The target was an HTH arsR-type domain-containing protein.

Target sequence: MSFANTFKALSHPVRREILDLLKMGKMSAGEIADQFELTGATISHHLSVLKQADLVVESREKNFIYYELNTSVLEDMMVWLADLKGSKKDENE

Starting nanobody, numbered sequentially along the chain: EVQLVESGGGLVQAGESLRLSCAASGSDNRNYAMGWYRQPPGKQREGVAAIRLTGVTDYAESVKGRFAISKANAKNTVYLQMNSLRPEDTAVYYCKVRKGGVDYWGQGTQVTVSS

The predicted pose of the binder on its target:
Amino acid sequence: MSFANTFKALSHPVRREILDLLKMGKMSAGEIADQFELTGATISHHLSVLKQADLVVESREKNFIYYELNTSVLEDMMVWLADLKGSKKDENE
Amino acid sequence: EVQLVESGGGLVQAGESLRLSCAASGSDNRNYAMGWYRQPPGKQREGVAAIRLTGVTDYAESVKGRFAISKANAKNTVYLQMNSLRPEDTAVYYCKVRKGGVDYWGQGTQVTVSS
């Protein structure tokens, strides 16, 4: 798996904070935007970058779109980093 | 609509402490970009402290180390602990909530610090 898009997505501090917010549960783009006092367009851009990197997934409930963490990508990165360091603990997903 | 009620202001001597609280009504527990602003006499309203849902806090440089913001999520209440107060902290203190792209402000509570 190439991590180029993943590292690019994680390089921006706002996107890292968005991921921290999503650890608490799924959130709509509006709920996320409220936390940063940013425009909806700005937050939509950041969410698009995170989605393209597979770090978040969309879900739909009634007329709303929610975002959730995709922890399997983060687990893949952890495995890759452990392998690069020269030790591994657990390989399953 | 969100309604905000500040409390805890008053007159204190320099070096003393005060604790402000702000209760939000009409919002759910997920309405969470809350913060404190102040307007000193004859000056523009300025940011003091903010807290995000994650617990990340941000402070104006002039209050770092003296003020602490905290939040009781179950009550939709934010607190501002103000220690080592100085005369220049004298201001009307406002809380703010951002919900749905709209800023909601309280009516303010006066804090006066005498030397």

All structures, and the effect of every swap, were inferred from computer predictions rather than measured.

## Variant 1: positions 30 and 100

Swapping the binder's arginine 30 to glycine in the CDR1 loop and glycine 100 to asparagine in CDR3 gave a variant predicted to bind about as well as the starting design. Neither had a reliable placement on the target, so contacts could not explain the tie. The starting design remained the template, the best design so far and the basis for the next variant.

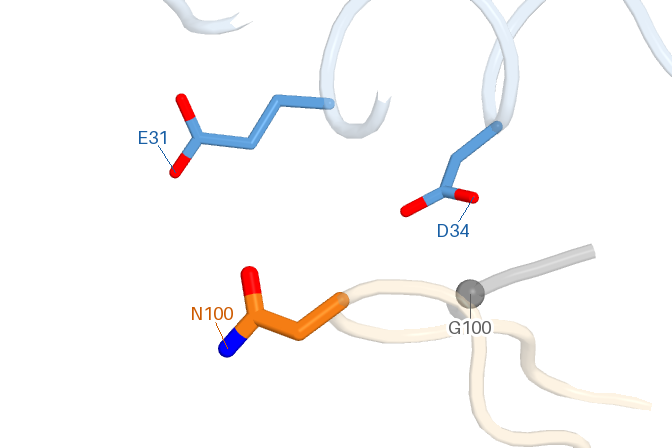
Glycine 100 to asparagine, with the old residue in gray, the new one in orange and target Glu31 and Asp34 in blue. Dashes in these pictures mark polar contacts in a single prediction; the text goes by what most predictions agree on, which may be fewer bonds.

## Variant 2: positions 33 and 53

The predicted effect of alanine 33 to threonine in CDR1 and leucine 53 to valine in CDR2 was a reduction in binding relative to the template. Both new side chains branch close to the backbone, which can restrict a loop's shape, but there was no trustworthy pose to check that idea against.

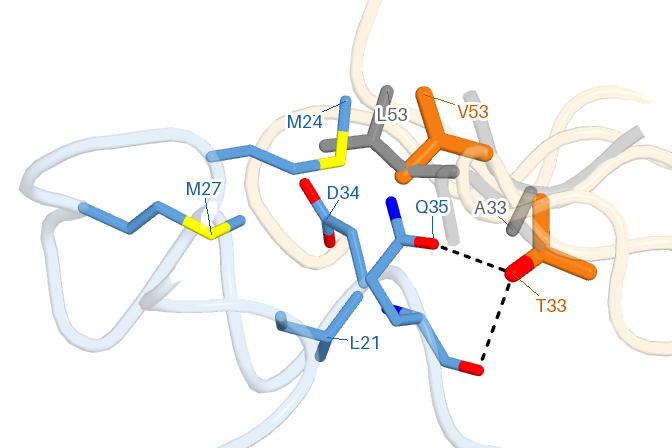
Alanine 33 to threonine and leucine 53 to valine, with target Leu21, Met24, Met27, Asp34 and Gln35.

## Variant 3: positions 32 and 99

After tyrosine 32 to phenylalanine in CDR1 and lysine 99 to arginine in CDR3, predicted affinity was similar to the template's. These were conservative swaps, preserving an aromatic ring and a positive charge. The pose stayed uncertain, and neither was kept.

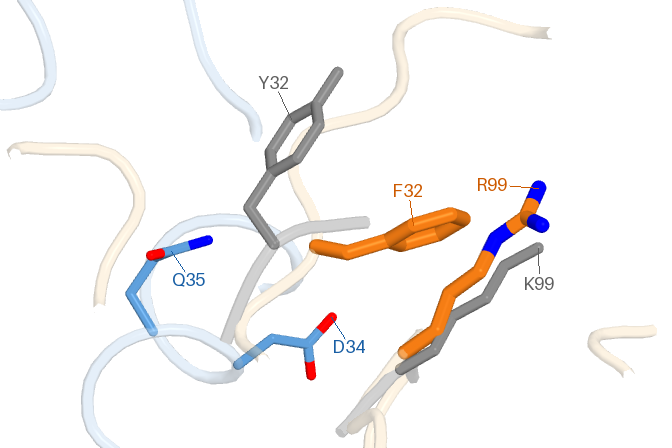
Tyrosine 32 to phenylalanine and lysine 99 to arginine, with target Asp34 and Gln35.

## Variant 4: positions 30 and 98

With arginine 30 to asparagine in CDR1 and arginine 98 to leucine in CDR3, the nanobody ranked below the template in predicted binding. It had lost two positive charges, though without a settled pose their role was unclear.

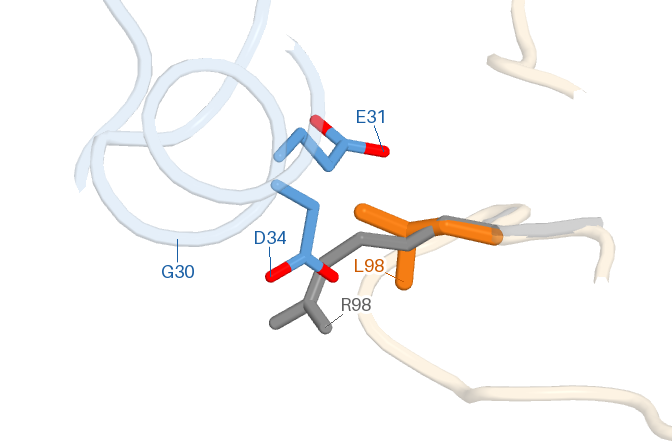
Arginine 98 to leucine in an overlay of the two binders, with target Gly30, Glu31 and Asp34.

## Variant 5: positions 32 and 101

Carrying tyrosine 32 to tryptophan in CDR1 and glycine 101 to arginine in CDR3, the binder formed a weaker predicted interaction than the template did. Both swaps added bulk, but no dependable contacts showed whether crowding was responsible.

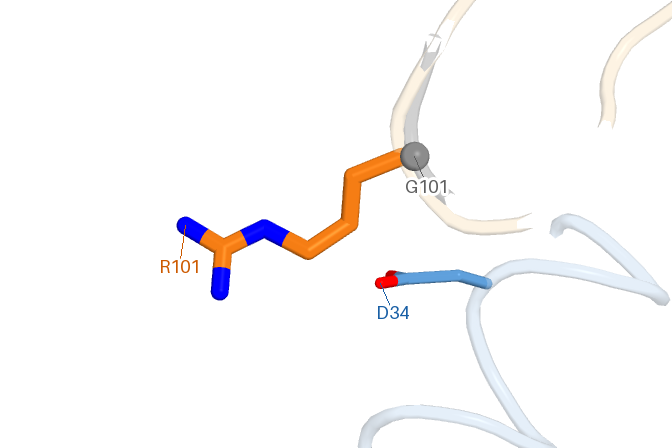
Glycine 101 to arginine in an overlay, with target Asp34.

## Variant 6: positions 99 and 101

The CDR3 variant with lysine 99 to leucine and glycine 101 to proline was modelled as a poorer binder than the template. Proline restricts the backbone where glycine allows unusual freedom, so the loop may have lost a useful shape. Its placement was too uncertain to tell.

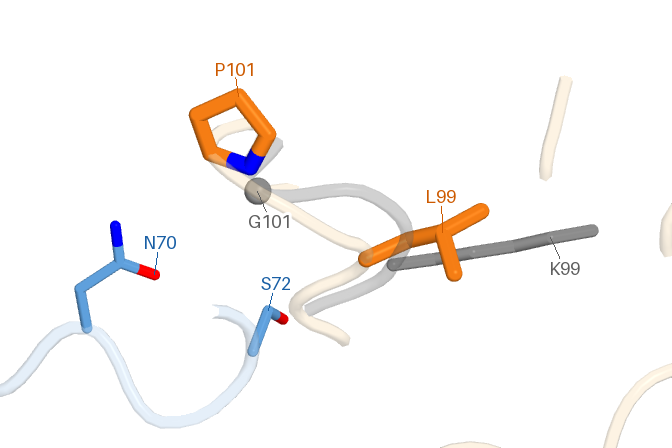
Lysine 99 to leucine and glycine 101 to proline in an overlay, with target Asn70 and Ser72.

## Variant 7: positions 98 and 100

The computed effect of arginine 98 to aspartate and glycine 100 to phenylalanine, both in CDR3, was weaker binding than the template's. One swap reversed a charge and the other added a large ring. No clear pose emerged to separate their effects.

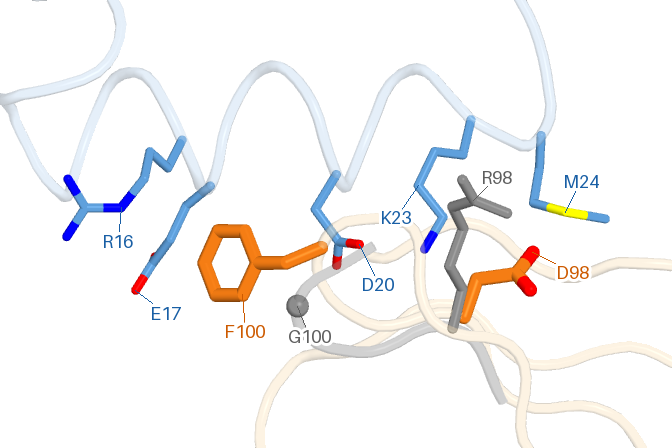
Arginine 98 to aspartate and glycine 100 to phenylalanine in an overlay, with target Arg16, Glu17, Asp20, Lys23 and Met24.

## Variant 8: positions 53 and 54

For leucine 53 to phenylalanine and threonine 54 to glutamate, predicted affinity was lower than the template's. This stretch of CDR2 became bulkier and more negative, but its contacts were unresolved both before and after.

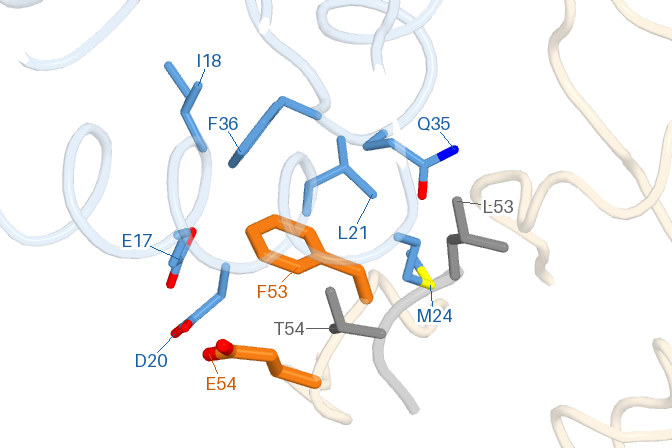
Leucine 53 to phenylalanine and threonine 54 to glutamate, with target residues including Glu17, Asp20, Leu21 and Met24.

## Variant 9: positions 53 and 99

With leucine 53 to isoleucine in CDR2 and lysine 99 to histidine in CDR3, the nanobody ranked alongside the template in predicted binding. Isoleucine preserved leucine's size and oily character, which may have made it tolerable. The pose was still undefined, and the template stayed as it was.

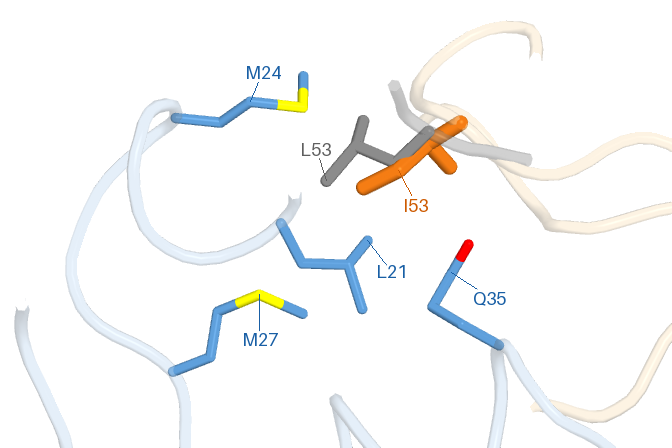
Leucine 53 to isoleucine, with target Leu21, Met24, Met27 and Gln35.

## Variant 10: positions 99 and 100

Carrying lysine 99 to aspartate and glycine 100 to asparagine in CDR3, the binder formed a stronger predicted interaction than the template did. It could now be placed on the target, where its Asn100 grazed target Glu31 and Phe64 while its Asp99 had no consistent partner.

Such sparse contacts did little to explain the gain. Asn100 had brought no net improvement alongside Gly30 in variant 1, so Asp99 may have helped, or Gly30 may have masked a benefit. Both swaps entered the template.

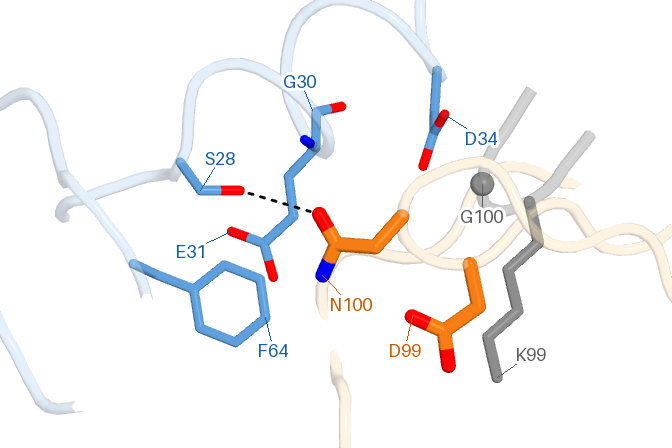
Lysine 99 to aspartate and glycine 100 to asparagine, with target Ser28, Gly30, Glu31, Asp34 and Phe64.

## Variant 11: positions 32 and 54

The variant with tyrosine 32 to methionine in CDR1 and threonine 54 to serine in CDR2 was modelled as a far poorer binder than the new template. Previously, Tyr32 had brushed target Gln35 and Thr54 had rested against target Asp20 and Leu21. Afterward, no reliable pose remained. Serine lacks threonine's methyl group, a plausible partner for leucine, although losing the aromatic ring at 32 could also have mattered.

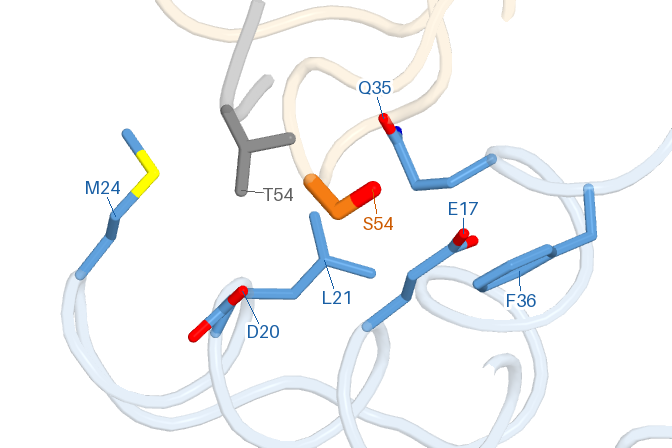
Threonine 54 to serine in an overlay, with target residues including Asp20, Leu21 and Gln35.

## Variant 12: positions 58 and 59

The predicted effect of aspartate 58 to asparagine and tyrosine 59 to isoleucine in CDR2 was a large reduction in binding. In the template, Asp58 lay against target Leu38 and Thr39, and Tyr59 only just reached Leu38. The variant could not be placed with confidence. The charge or the ring may have supported the binder's local shape, but these modest contacts did not reveal the cause.

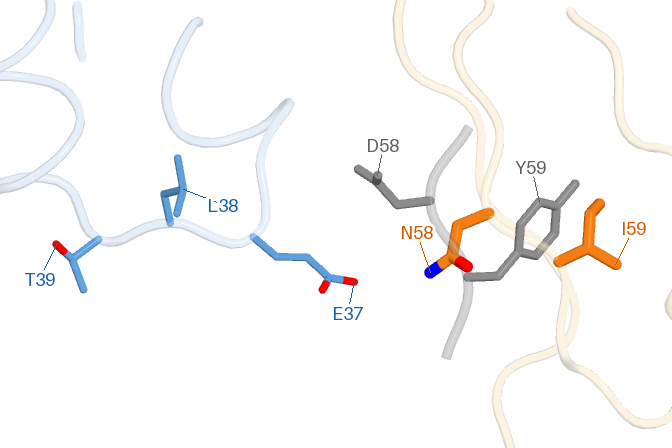
Aspartate 58 to asparagine and tyrosine 59 to isoleucine, with target Glu37, Leu38 and Thr39.

## Variant 13: positions 29 and 100

After asparagine 29 to tyrosine in CDR1 and asparagine 100 to leucine in CDR3, predicted affinity was lower than the template's. Both asparagines had lightly touched target Glu31, with Asn100 also reaching Phe64, and the pose now became uncertain. Small polar amides may have suited the glutamate's surroundings better than these more hydrophobic replacements.

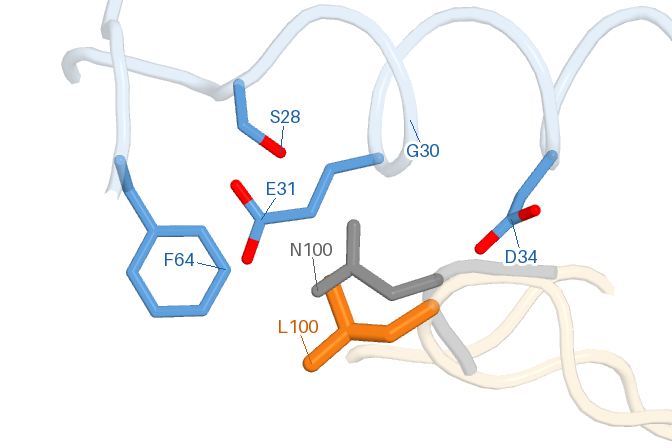
Asparagine 100 to leucine, with target Ser28, Gly30, Glu31, Asp34 and Phe64.

## Variant 14: positions 96 and 98

With lysine 96 to tyrosine and arginine 98 to lysine in CDR3, the nanobody ranked far above the template in predicted binding. Before, Lys96 had formed a salt bridge with target Glu37, and Arg98 another with target Asp34. Now Tyr96 packed against Glu37, while Lys98 lay along both acidic residues and took over the bridge to Glu37.

Elsewhere, the binder's Asn100 settled against target Glu31 and Phe64, and its Asp58 eased away from target Thr39. A closer fit across CDR3 may have outweighed the lost bridge to Asp34, though neither swap could be credited alone. Both were carried into the template.

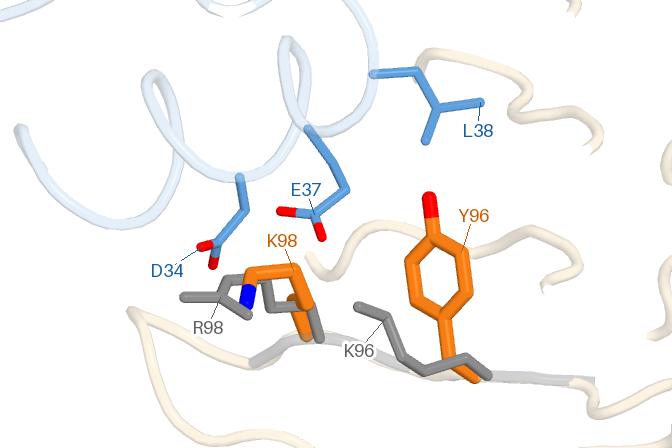
Lysine 96 to tyrosine and arginine 98 to lysine, with target Asp34, Glu37 and Leu38.

## Variant 15: positions 58 and 101

Carrying aspartate 58 to asparagine in CDR2 and glycine 101 to isoleucine in CDR3, the binder formed a much weaker predicted interaction than the template did. Asp58 had skimmed target Gln35, Leu38 and Thr39, and the Gly101 backbone had hydrogen-bonded to target Asp34. The variant had no dependable pose.

A branched side chain could have disrupted that backbone bond. However, Asn58 had also featured in the steep drop of variant 12, so both swaps remained suspects.

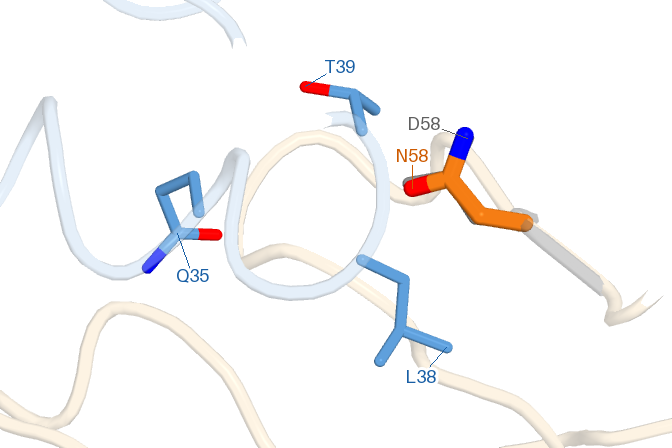
Aspartate 58 to asparagine in an overlay, with target Gln35, Leu38 and Thr39.

## Variant 16: positions 32 and 103

The variant with tyrosine 32 to arginine in CDR1 and aspartate 103 to glutamate in CDR3 was modelled as a better binder than the template. Where Tyr32 had only brushed target Gln35, Arg32 made a backbone hydrogen bond to it. Position 103 had no steady contact before or after.

The binder's Asn31 also gained a hydrogen bond to the backbone of target Lys26, although its Asp99 came near the similarly charged target Glu31. Since arginine formed no salt bridge, the gain may have come from better seating of CDR1. Both swaps joined the template.

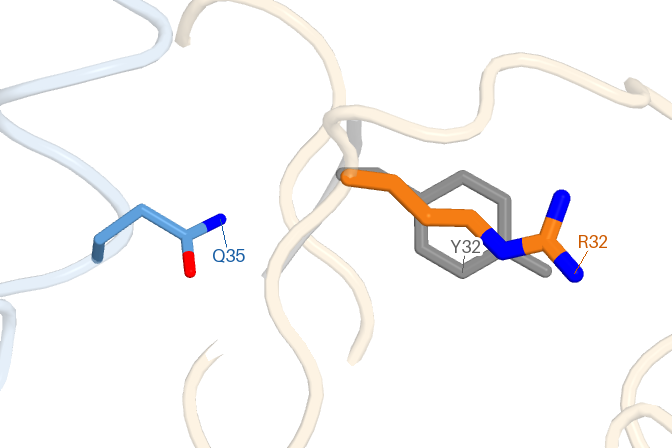
Tyrosine 32 to arginine, with target Gln35.

## Variant 17: positions 32 and 100

The computed effect of arginine 32 to asparagine in CDR1 and asparagine 100 to glycine in CDR3 was a reduction in binding relative to the template. Position 32 traded its backbone bond to target Gln35 for a glancing contact, and neighboring Asn31 lost its bond to target Lys26.

Gly100 kept the backbone bond to target Asp34 but gave up asparagine's hydrogen bond to Ser28 and its packing against Glu31 and Phe64. Renewed packing of binder Asp58 against target Leu38 apparently did not compensate for the losses in both loops.

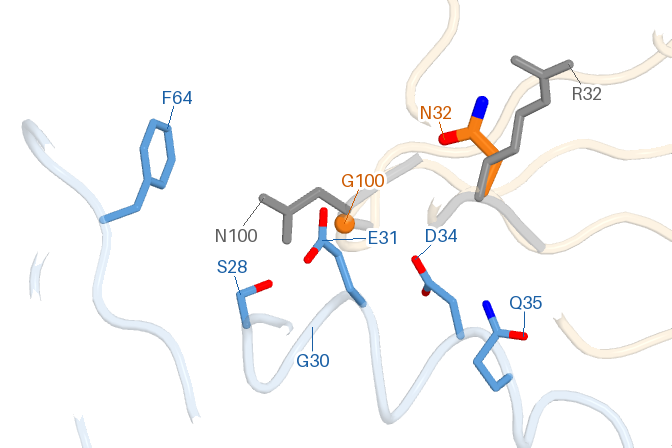
Arginine 32 to asparagine and asparagine 100 to glycine, with target residues including Ser28, Glu31, Asp34, Gln35 and Phe64.

## Variant 18: positions 98 and 101

For lysine 98 to arginine and glycine 101 to histidine in CDR3, predicted affinity was far lower than the template's. Lys98 had bridged to target Glu37 and Gly101 had bonded to target Asp34, but the variant lacked a clear placement.

Arg98 had been compatible with a defined pose in variant 10, whereas every replacement of Gly101 had accompanied a decline. That suggested little tolerance for a side chain at 101, although restoring arginine may also have undone part of the gain in variant 14.

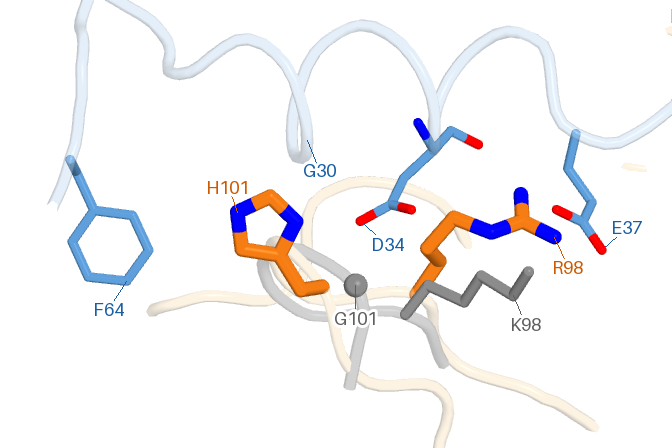
Lysine 98 to arginine and glycine 101 to histidine in an overlay, with target Gly30, Asp34, Glu37 and Phe64.

## Variant 19: positions 31 and 33

With asparagine 31 to leucine and alanine 33 to glycine in CDR1, the nanobody ranked far below the template in predicted binding. Asn31 had hydrogen-bonded to target Glu31 and the Lys26 backbone, nestled against Met27, and bonded through its own backbone to Gln35. Leucine, whose side chain cannot form hydrogen bonds, held no steady contact.

Gly33 merely grazed target Asp34 and Gln35, where alanine had packed. The binder's Asn29 also lost its bond to target Glu31, and its Leu53 lost packing against target Leu21 and Met27, suggesting that the disturbance spread to CDR2.

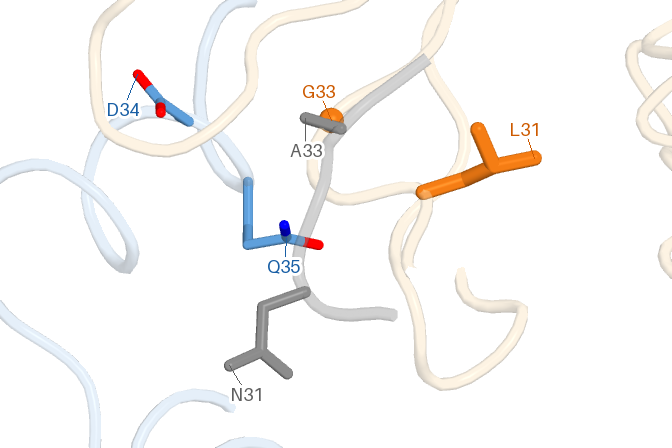
Asparagine 31 to leucine and alanine 33 to glycine in an overlay, with target Asp34 and Gln35.

## What the predictions favored

Variant 16 was the best design overall, predicted to bind far better than the starting nanobody, with moderate confidence in its interface. It carried the new residues Arg32, Tyr96, Lys98, Asp99, Asn100 and Glu103.

Final sequence: EVQLVESGGGLVQAGESLRLSCAASGSDNRNRAMGWYRQPPGKQREGVAAIRLTGVTDYAESVKGRFAISKANAKNTVYLQMNSLRPEDTAVYYCYVKDNGVEYWGQGTQVTVSS

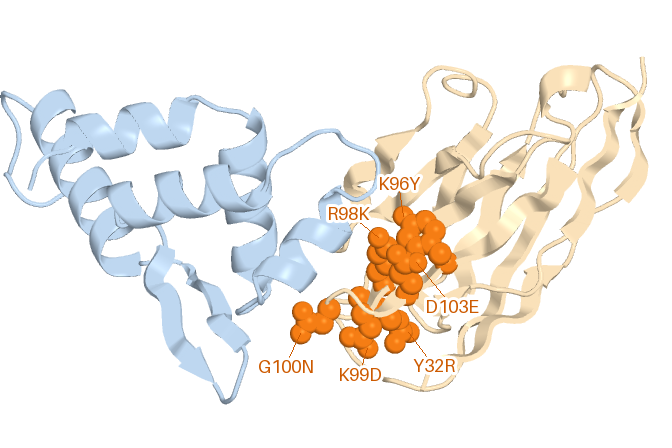
The whole final complex, with the target pale blue, the binder pale orange and side chains that differ from the start as orange spheres.

Against the target's acidic Glu31, Asp34 and Glu37, the predictions favored hydrogen bonding and well-placed positive charge. In the binder, that meant small amides at 29, 31 and 100, a compact alanine at 33, and backbone bonds from Arg32 and Gly101. Target Glu37 was met by the charge of Lys98, the ring of Tyr96 and a hydrogen bond from framework Tyr37.

In CDR2, the favored design set hydrophobic Leu53 against target Leu21, Met24 and Met27, with Thr54 packing alongside, Ala50 against target Leu38 and Arg52 forming a salt bridge with target Glu17.

Because swaps came in pairs, single-position preferences remained inferences. Within that limit, the predictions argued against adding a side chain at 101, making 31 or 100 hydrophobic, trimming 33 or 54, and replacing Asp58 with asparagine.